An arginine on a helix of the target, the citrate lyase acyl carrier protein from Bacillota, played two parts at the binding site: it offered one binder residue a surface to rest against and another a charge to pair with. The binder was a 77-residue miniprotein. All structures and effects described here were predicted by a structural model and, however plausible, were not verified by measurement.

Target sequence: MEIKKAAVAGTMESSDVYVEIKPASDIAVQIESVVAQQFGEEIERVVRQVLEENGVKGAHVSLNDKGAVECVIRARVETAIRRGEGERDQ

Starting binder sequence: NKFEKYLKIFLKYLLKELRKNPKISDKKLKKIAKSKVMKKIGGEESEIFMVQMNALLKAVFDLYIDDLREEVKKENQ

Backbone model:
């Protein structure tokens, strides 16, 4: 799956995560999180797993996490991927 | 896991409401389905669980709403 345009998903609200994705030749993940010191590596692993599961080979992904549980992170990242692919108009 | 249980229930309510009124707005649909799920959960879960659940329901709605509307549209063809 190819990321063709910049896209966003999620919110800055408590227990949510704000995700930005844009086209790139490589995979880069940047994470800002209220729990970054304790869970930053795990959040990054989850994000990279979702990218791999969707066949994304080139994207720069940025997360601003306000304490989202793992399933919220997965849902928001997948939504950003779909929007960046052009499957969704928003 | 409790999140998955209530998420499955949420998706069932979304489809049920969409089949009743395919023209329902996203805002009304989400509100109705969330309200029904919150009644199923009841008052026995922690405040943090309820905040986390609300965030999950919003995220899943955003992820799947277009697919759900398309499914209902195909059923009416």
């Amino acid at each position: 799956m190819e990321i063709k345009k910049a896209a966003v998903a999620g919110t800055m609200e408590s227990s949510d995560v704000y995700v930005e994705i844009k086209p790139a030749s490589d995979i880069a993940v940047q994470i800002e999180s209220v729990v970054a010191q304790q869970f930053g590596e795990e959040i990054e692993r989850v994000v990279r797993q979702v990218l791999e599961e969707n066949g994304v080979k080139g994207a720069h992904v940025s997360l601003n996490d306000k304490g989202a549980v793992e399933c919220v992170i997965r849902a928001r990242v997948e939504t950003a991927i779909r929007r960046g692919e052009g499957e969704r108009d928003q | 896991n409790k999140f998955e249980k209530y998420l499955k229930i949420f998706l069932k309510y979304l489809l049920k409401e969409l089949r009743k009124n395919p023209k329902i707005s996203d805002k009304k649909l989400k509100k109705i389905a969330k309200s029904k799920v919150m009644k199923k959960i009841g008052g026995e879960e922690s405040e943090i669980f309820m905040v986390q659940m609300n965030a999950l329901l919003k995220a899943v709605f955003d992820l799947y709403i277009d697919d759900l509307r398309e499914e209902v549209k195909k059923e009416n063809q």

That arginine was the target's Arg76, which met Ala59 and Asp62 on the binder's third helix. Along the same binder helix, Gln52, Ala55, Leu56 and Leu63 lay against the target, while Lys58, Asp66 and Asp67 formed salt bridges with it. Phe3 reached across from the binder's first helix. Each variant was made from, and compared with, the working design, meaning the best design up to that point.

Bearing aspartate in place of Ala59, the binder was predicted to bind the target far less strongly. The alanine's methyl group had rested against the target's Arg76, and the variant had no reliable bound arrangement. An acid beside an arginine might look attractive, but a carboxylate needs room and is costly to take out of water, and this spot probably could not accommodate it.

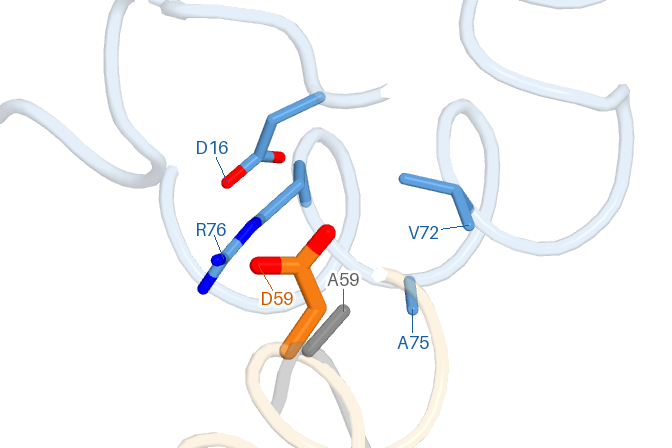
Aspartate (orange) in place of Ala59 (gray), laid onto the earlier design's pose, with target residues Asp16, Val72, Ala75 and Arg76 in blue. Each close-up shows one of several predicted models, with close polar atoms joined by dashes; only those that persist from model to model count as bonds in the text.

The variant with glutamine in place of Leu63 was computed to be a far worse binder than the working design. Leucine had nestled among the target's Ala75, Glu78, Thr79 and Arg82, with a backbone hydrogen bond to Arg88. With glutamine, the binder could not be placed with confidence. Even charged residues have nonpolar stems, and leucine presumably fitted that surface better than an amide did.

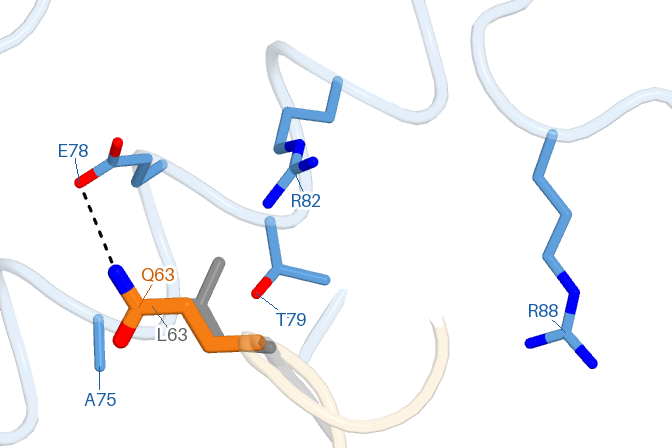
Glutamine in place of Leu63, with target residues Ala75, Glu78, Thr79, Arg82 and Arg88.

For alanine in place of Asp66, predicted binding persisted about unchanged. The aspartate had formed a salt bridge with the target's Arg88, whereas alanine made no lasting contact. Ion pairs often add little when water can satisfy both partners, which may have been the case here. The working design kept its aspartate.

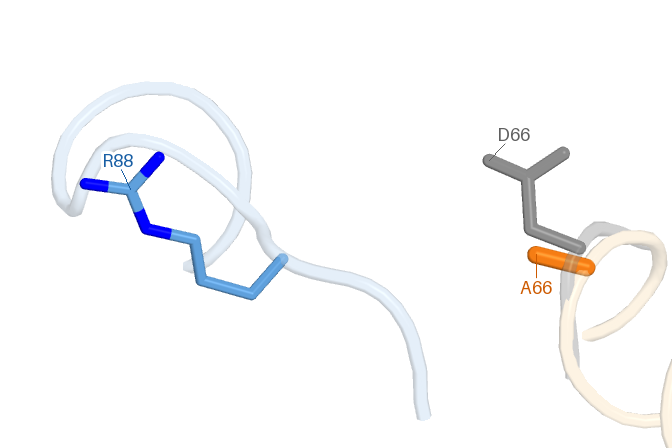
Alanine in place of Asp66, beside the target's Arg88.

According to the prediction, isoleucine in place of Phe3 made the binder worse at holding the target. The phenyl ring had extended from the first helix to Val69 in a target loop, and isoleucine did not maintain that contact. Both side chains are hydrophobic, so the shorter, branched one probably lacked the reach.

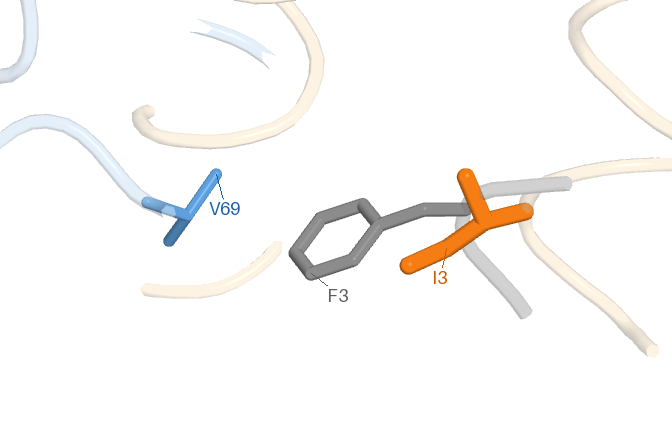
Isoleucine in place of Phe3, shown with the target's Val69.

Per the model, methionine in place of Leu63 probably lowered affinity for the target by a large margin. Leucine's fit against the target's Ala75, Glu78, Thr79 and Arg82 gave way to an uncertain placement of the binder. Since nonpolar methionine and polar glutamine both fared badly, the position seemed to depend on leucine's compact, branched shape, and greasiness alone was not enough.

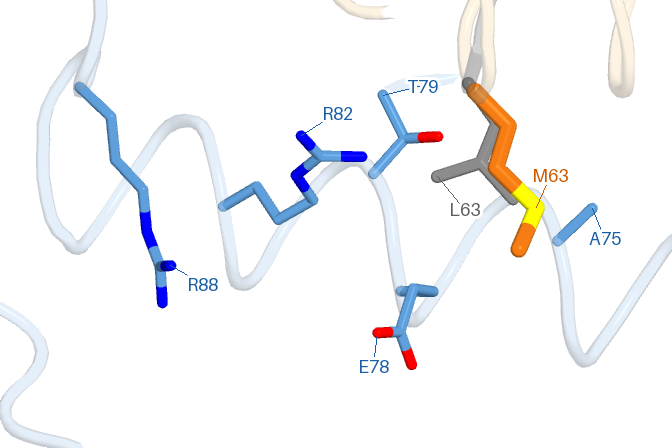
Methionine in place of Leu63, among target residues Ala75, Glu78, Thr79, Arg82 and Arg88.

As a result of leucine in place of Ala59, modelled affinity decreased sharply. Where alanine had sat against the target's Arg76, no convincing complex emerged. Leucine brought no charge and suits helices well, so the likeliest fault it shared with aspartate was its size.

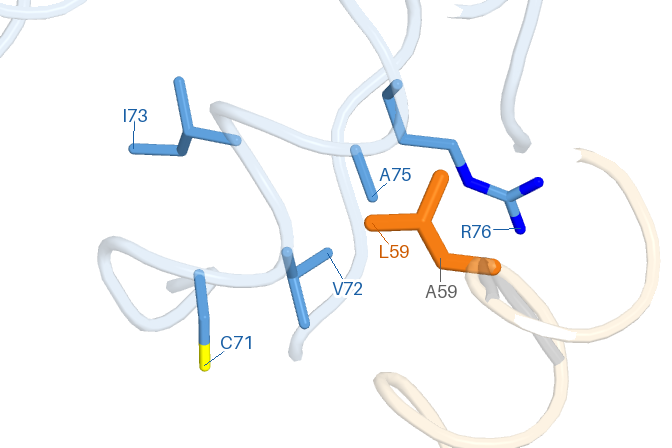
Leucine in place of Ala59, laid onto the earlier design's pose, with target residues Cys71, Val72, Ile73, Ala75 and Arg76.

Carrying serine in place of Gln52, the binder was expected to bind the target much less strongly. The glutamine, on the third helix, had leaned on the target's Val69, and the variant's position on the target was unresolved. A polar residue can still pack through its methylene groups, and serine was probably too short to do so.

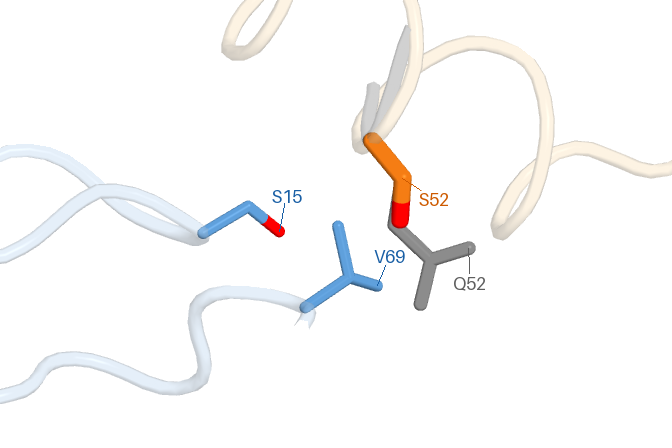
Serine in place of Gln52, laid onto the earlier design's pose, with the target's Ser15 and Val69.

The variant with phenylalanine in place of Ala59 was, in the prediction, a far poorer binder than the working design. The alanine's contact with the target's Arg76 again gave way to no dependable arrangement. Acidic, aliphatic and aromatic replacements had now fared alike, suggesting that the two helices approached too closely here for much more than a methyl group.

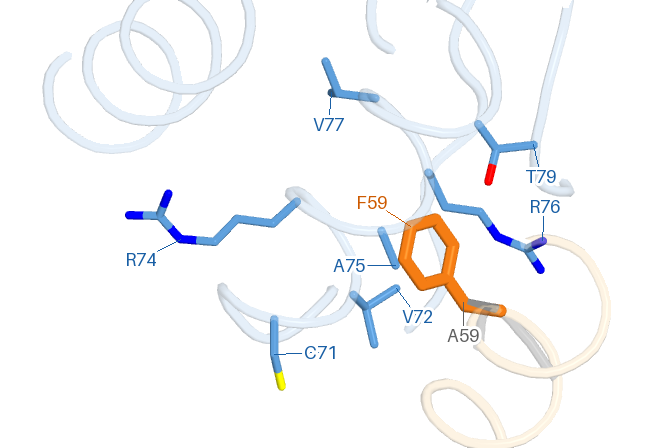
Phenylalanine in place of Ala59, laid onto the earlier design's pose, with target residues including Val72, Ala75, Arg76 and Thr79.

With leucine in place of Ala55, computed binding deteriorated relative to the working design. This alanine, one helical turn before Ala59, had touched Ser15 in a target loop, and the variant could not be docked with any certainty. Crowding was again a reasonable inference, although the penalty was smaller than at position 59.

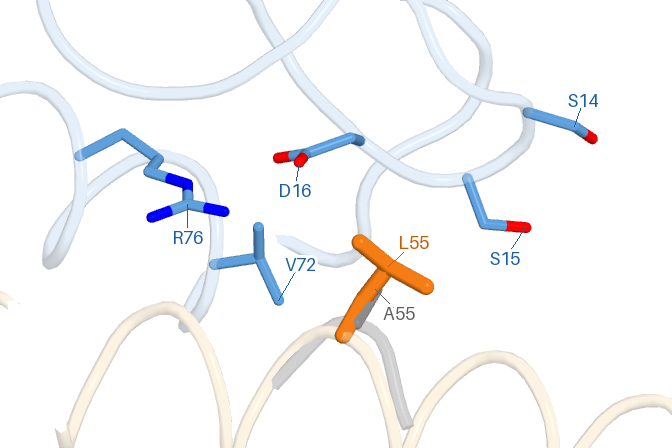
Leucine in place of Ala55, with target residues Ser14, Ser15, Asp16, Val72 and Arg76.

According to the prediction, phenylalanine in place of Tyr64 left the binder scarcely better or worse at holding the target. This third-helix tyrosine had only grazed the target's Arg88, and phenylalanine had no consistent contact. The hydroxyl group evidently contributed little, and the replacement was not kept.

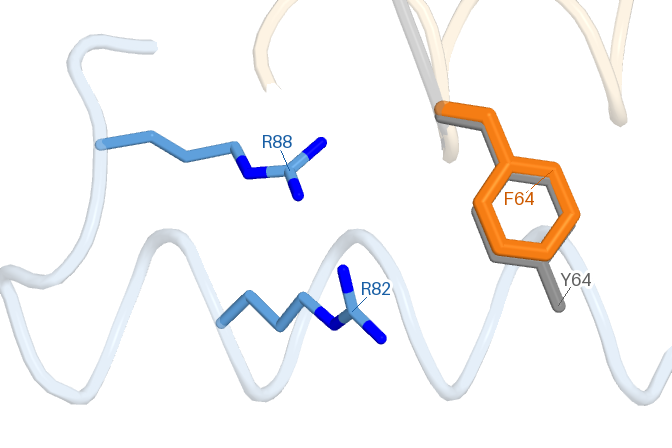
Phenylalanine in place of Tyr64, with the target's Arg82 and Arg88.

Per the model, glutamine in place of Leu56 probably lowered affinity a great deal. From the third helix, leucine had covered the target's Cys71 and Val72, while the variant found no trustworthy binding position. An amide on this nonpolar patch would presumably give up hydrogen bonds to water and get little in return.

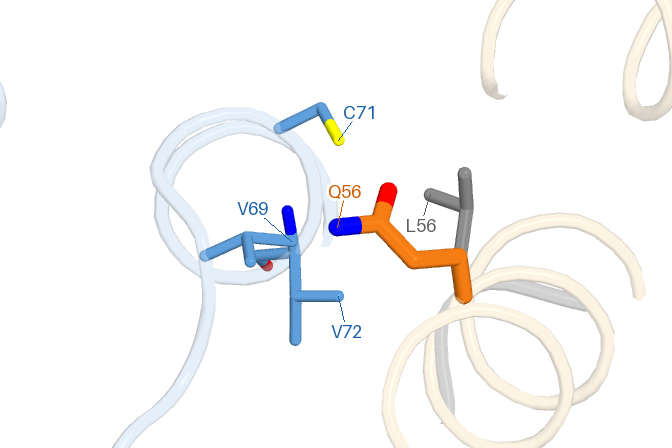
Glutamine in place of Leu56, laid onto the earlier design's pose, with target residues Val69, Cys71 and Val72.

As a result of tyrosine in place of Phe3, predicted affinity increased, and this variant became the working design. Tyrosine preserved the aromatic ring that isoleucine had lacked and added a hydroxyl group. Yet it only brushed the target's Val69, against which phenylalanine had packed, so the contacts did not explain the gain.

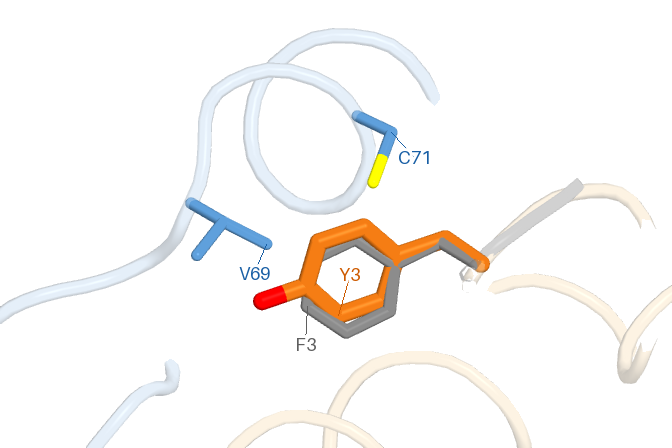
Tyrosine in place of Phe3, with the target's Val69 and Cys71.

Bearing lysine in place of Glu44, the binder was modelled as binding the target with about the same strength. Position 44 lay in a binder loop, and neither side chain engaged the target steadily. That probably explained why even a reversal of charge mattered so little. Glutamate stayed.

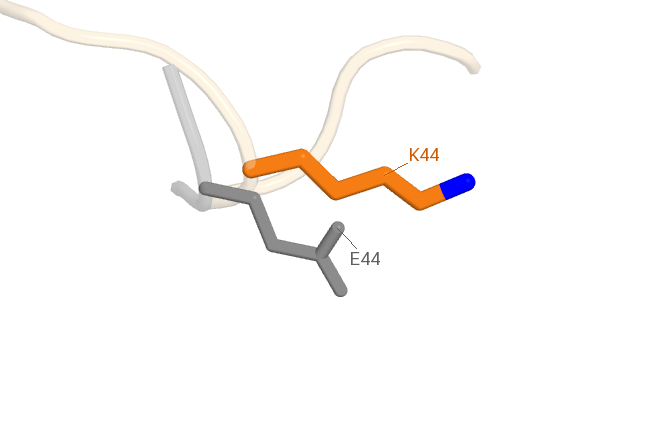
Lysine in place of Glu44, with no target residue close enough to be drawn.

The variant with alanine in place of Leu7 was predicted to be a better binder than the working design, and it was carried forward with Tyr3. Neither residue at position 7 made a stable contact with the target. However, the binder's Tyr3, one turn away on the first helix, now settled against the target's Val69 and Cys71. Trimming the leucine may have given the ring room to seat itself, an indirect way for a residue to shape an interface.

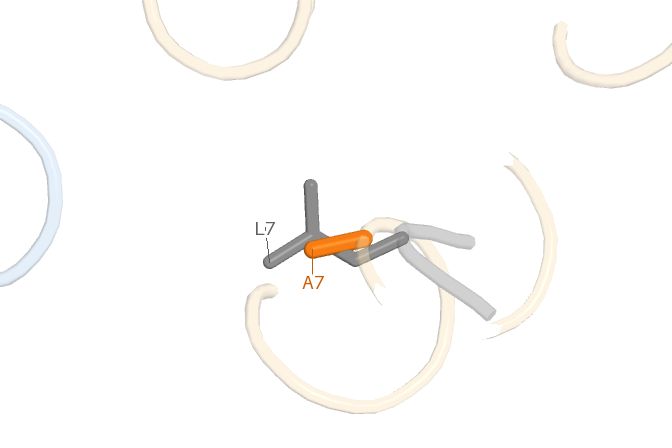
Alanine in place of Leu7, with no target residue near enough to appear.

For asparagine in place of Lys58, modelled binding improved, and the replacement joined the working design. The third-helix lysine had formed a salt bridge with the target's Glu13, whereas asparagine merely skimmed the target's Arg76. Elsewhere, the bridge between the binder's Asp66 and the target's Arg88, also seen in the starting design, was regained, though removing it earlier had mattered little. Losing a positive charge near Arg76 may have helped more than the lysine's own bridge had.

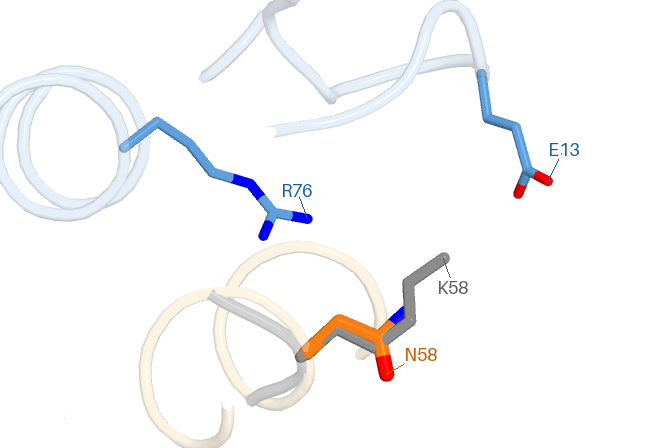
Asparagine in place of Lys58, with the target's Glu13 and Arg76.

According to the prediction, glutamate in place of Ile48 made the binder worse at holding the target. Isoleucine, on the third helix, had made only a glancing contact with the target's Ser15, and glutamate made none that lasted. So small a loss hardly explained the result, although the new charge might have been unwelcome near a target loop bearing Glu13 and Asp16. Isoleucine was retained.

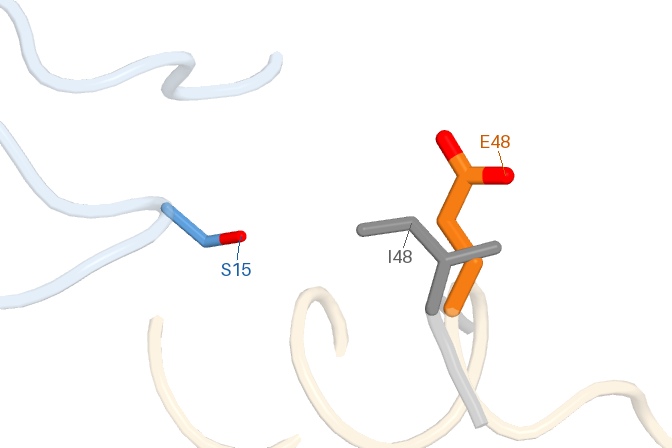
Glutamate in place of Ile48, with the target's Ser15.

The best design overall combined tyrosine in place of Phe3, alanine in place of Leu7 and asparagine in place of Lys58, and it was predicted to bind far better than the starting design.

Final binder sequence: NKYEKYAKIFLKYLLKELRKNPKISDKKLKKIAKSKVMKKIGGEESEIFMVQMNALLNAVFDLYIDDLREEVKKENQ

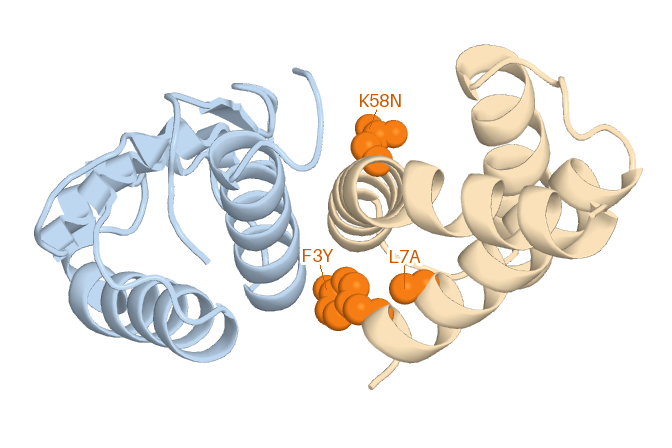
The whole final complex, with the target pale blue, the binder pale orange and the side chains that differ from the start as orange spheres.

Against this target, the predictions favored a closely fitted third helix. Binder positions 56 and 63 called for leucine, the first against the target's Cys71 and Val72, the second against its Ala75, Glu78 and Arg82. Position 52 called for the length of glutamine to reach the target's Val69. Alanine was preferred at 59, facing the target's Arg76, and at 55, facing its Ser15 and Asp16. On the first helix, the preference was for an aromatic ring at position 3, with tyrosine the best of those tried and a small neighbor at 7.

The binder's Asp62, Asp66 and Asp67 paired with the target's Arg76, Arg88 and Arg82, respectively, but only Asp66 was tested, and it appeared dispensable. Neutral asparagine was favored over lysine at 58, while the replacements at 44 and 64 made little difference. The predictions argued against larger side chains at 55 and especially 59, a polar one at 56, unbranched substitutes for leucine at 63, a short one at 52, loss of the ring at 3, and an acid at 48.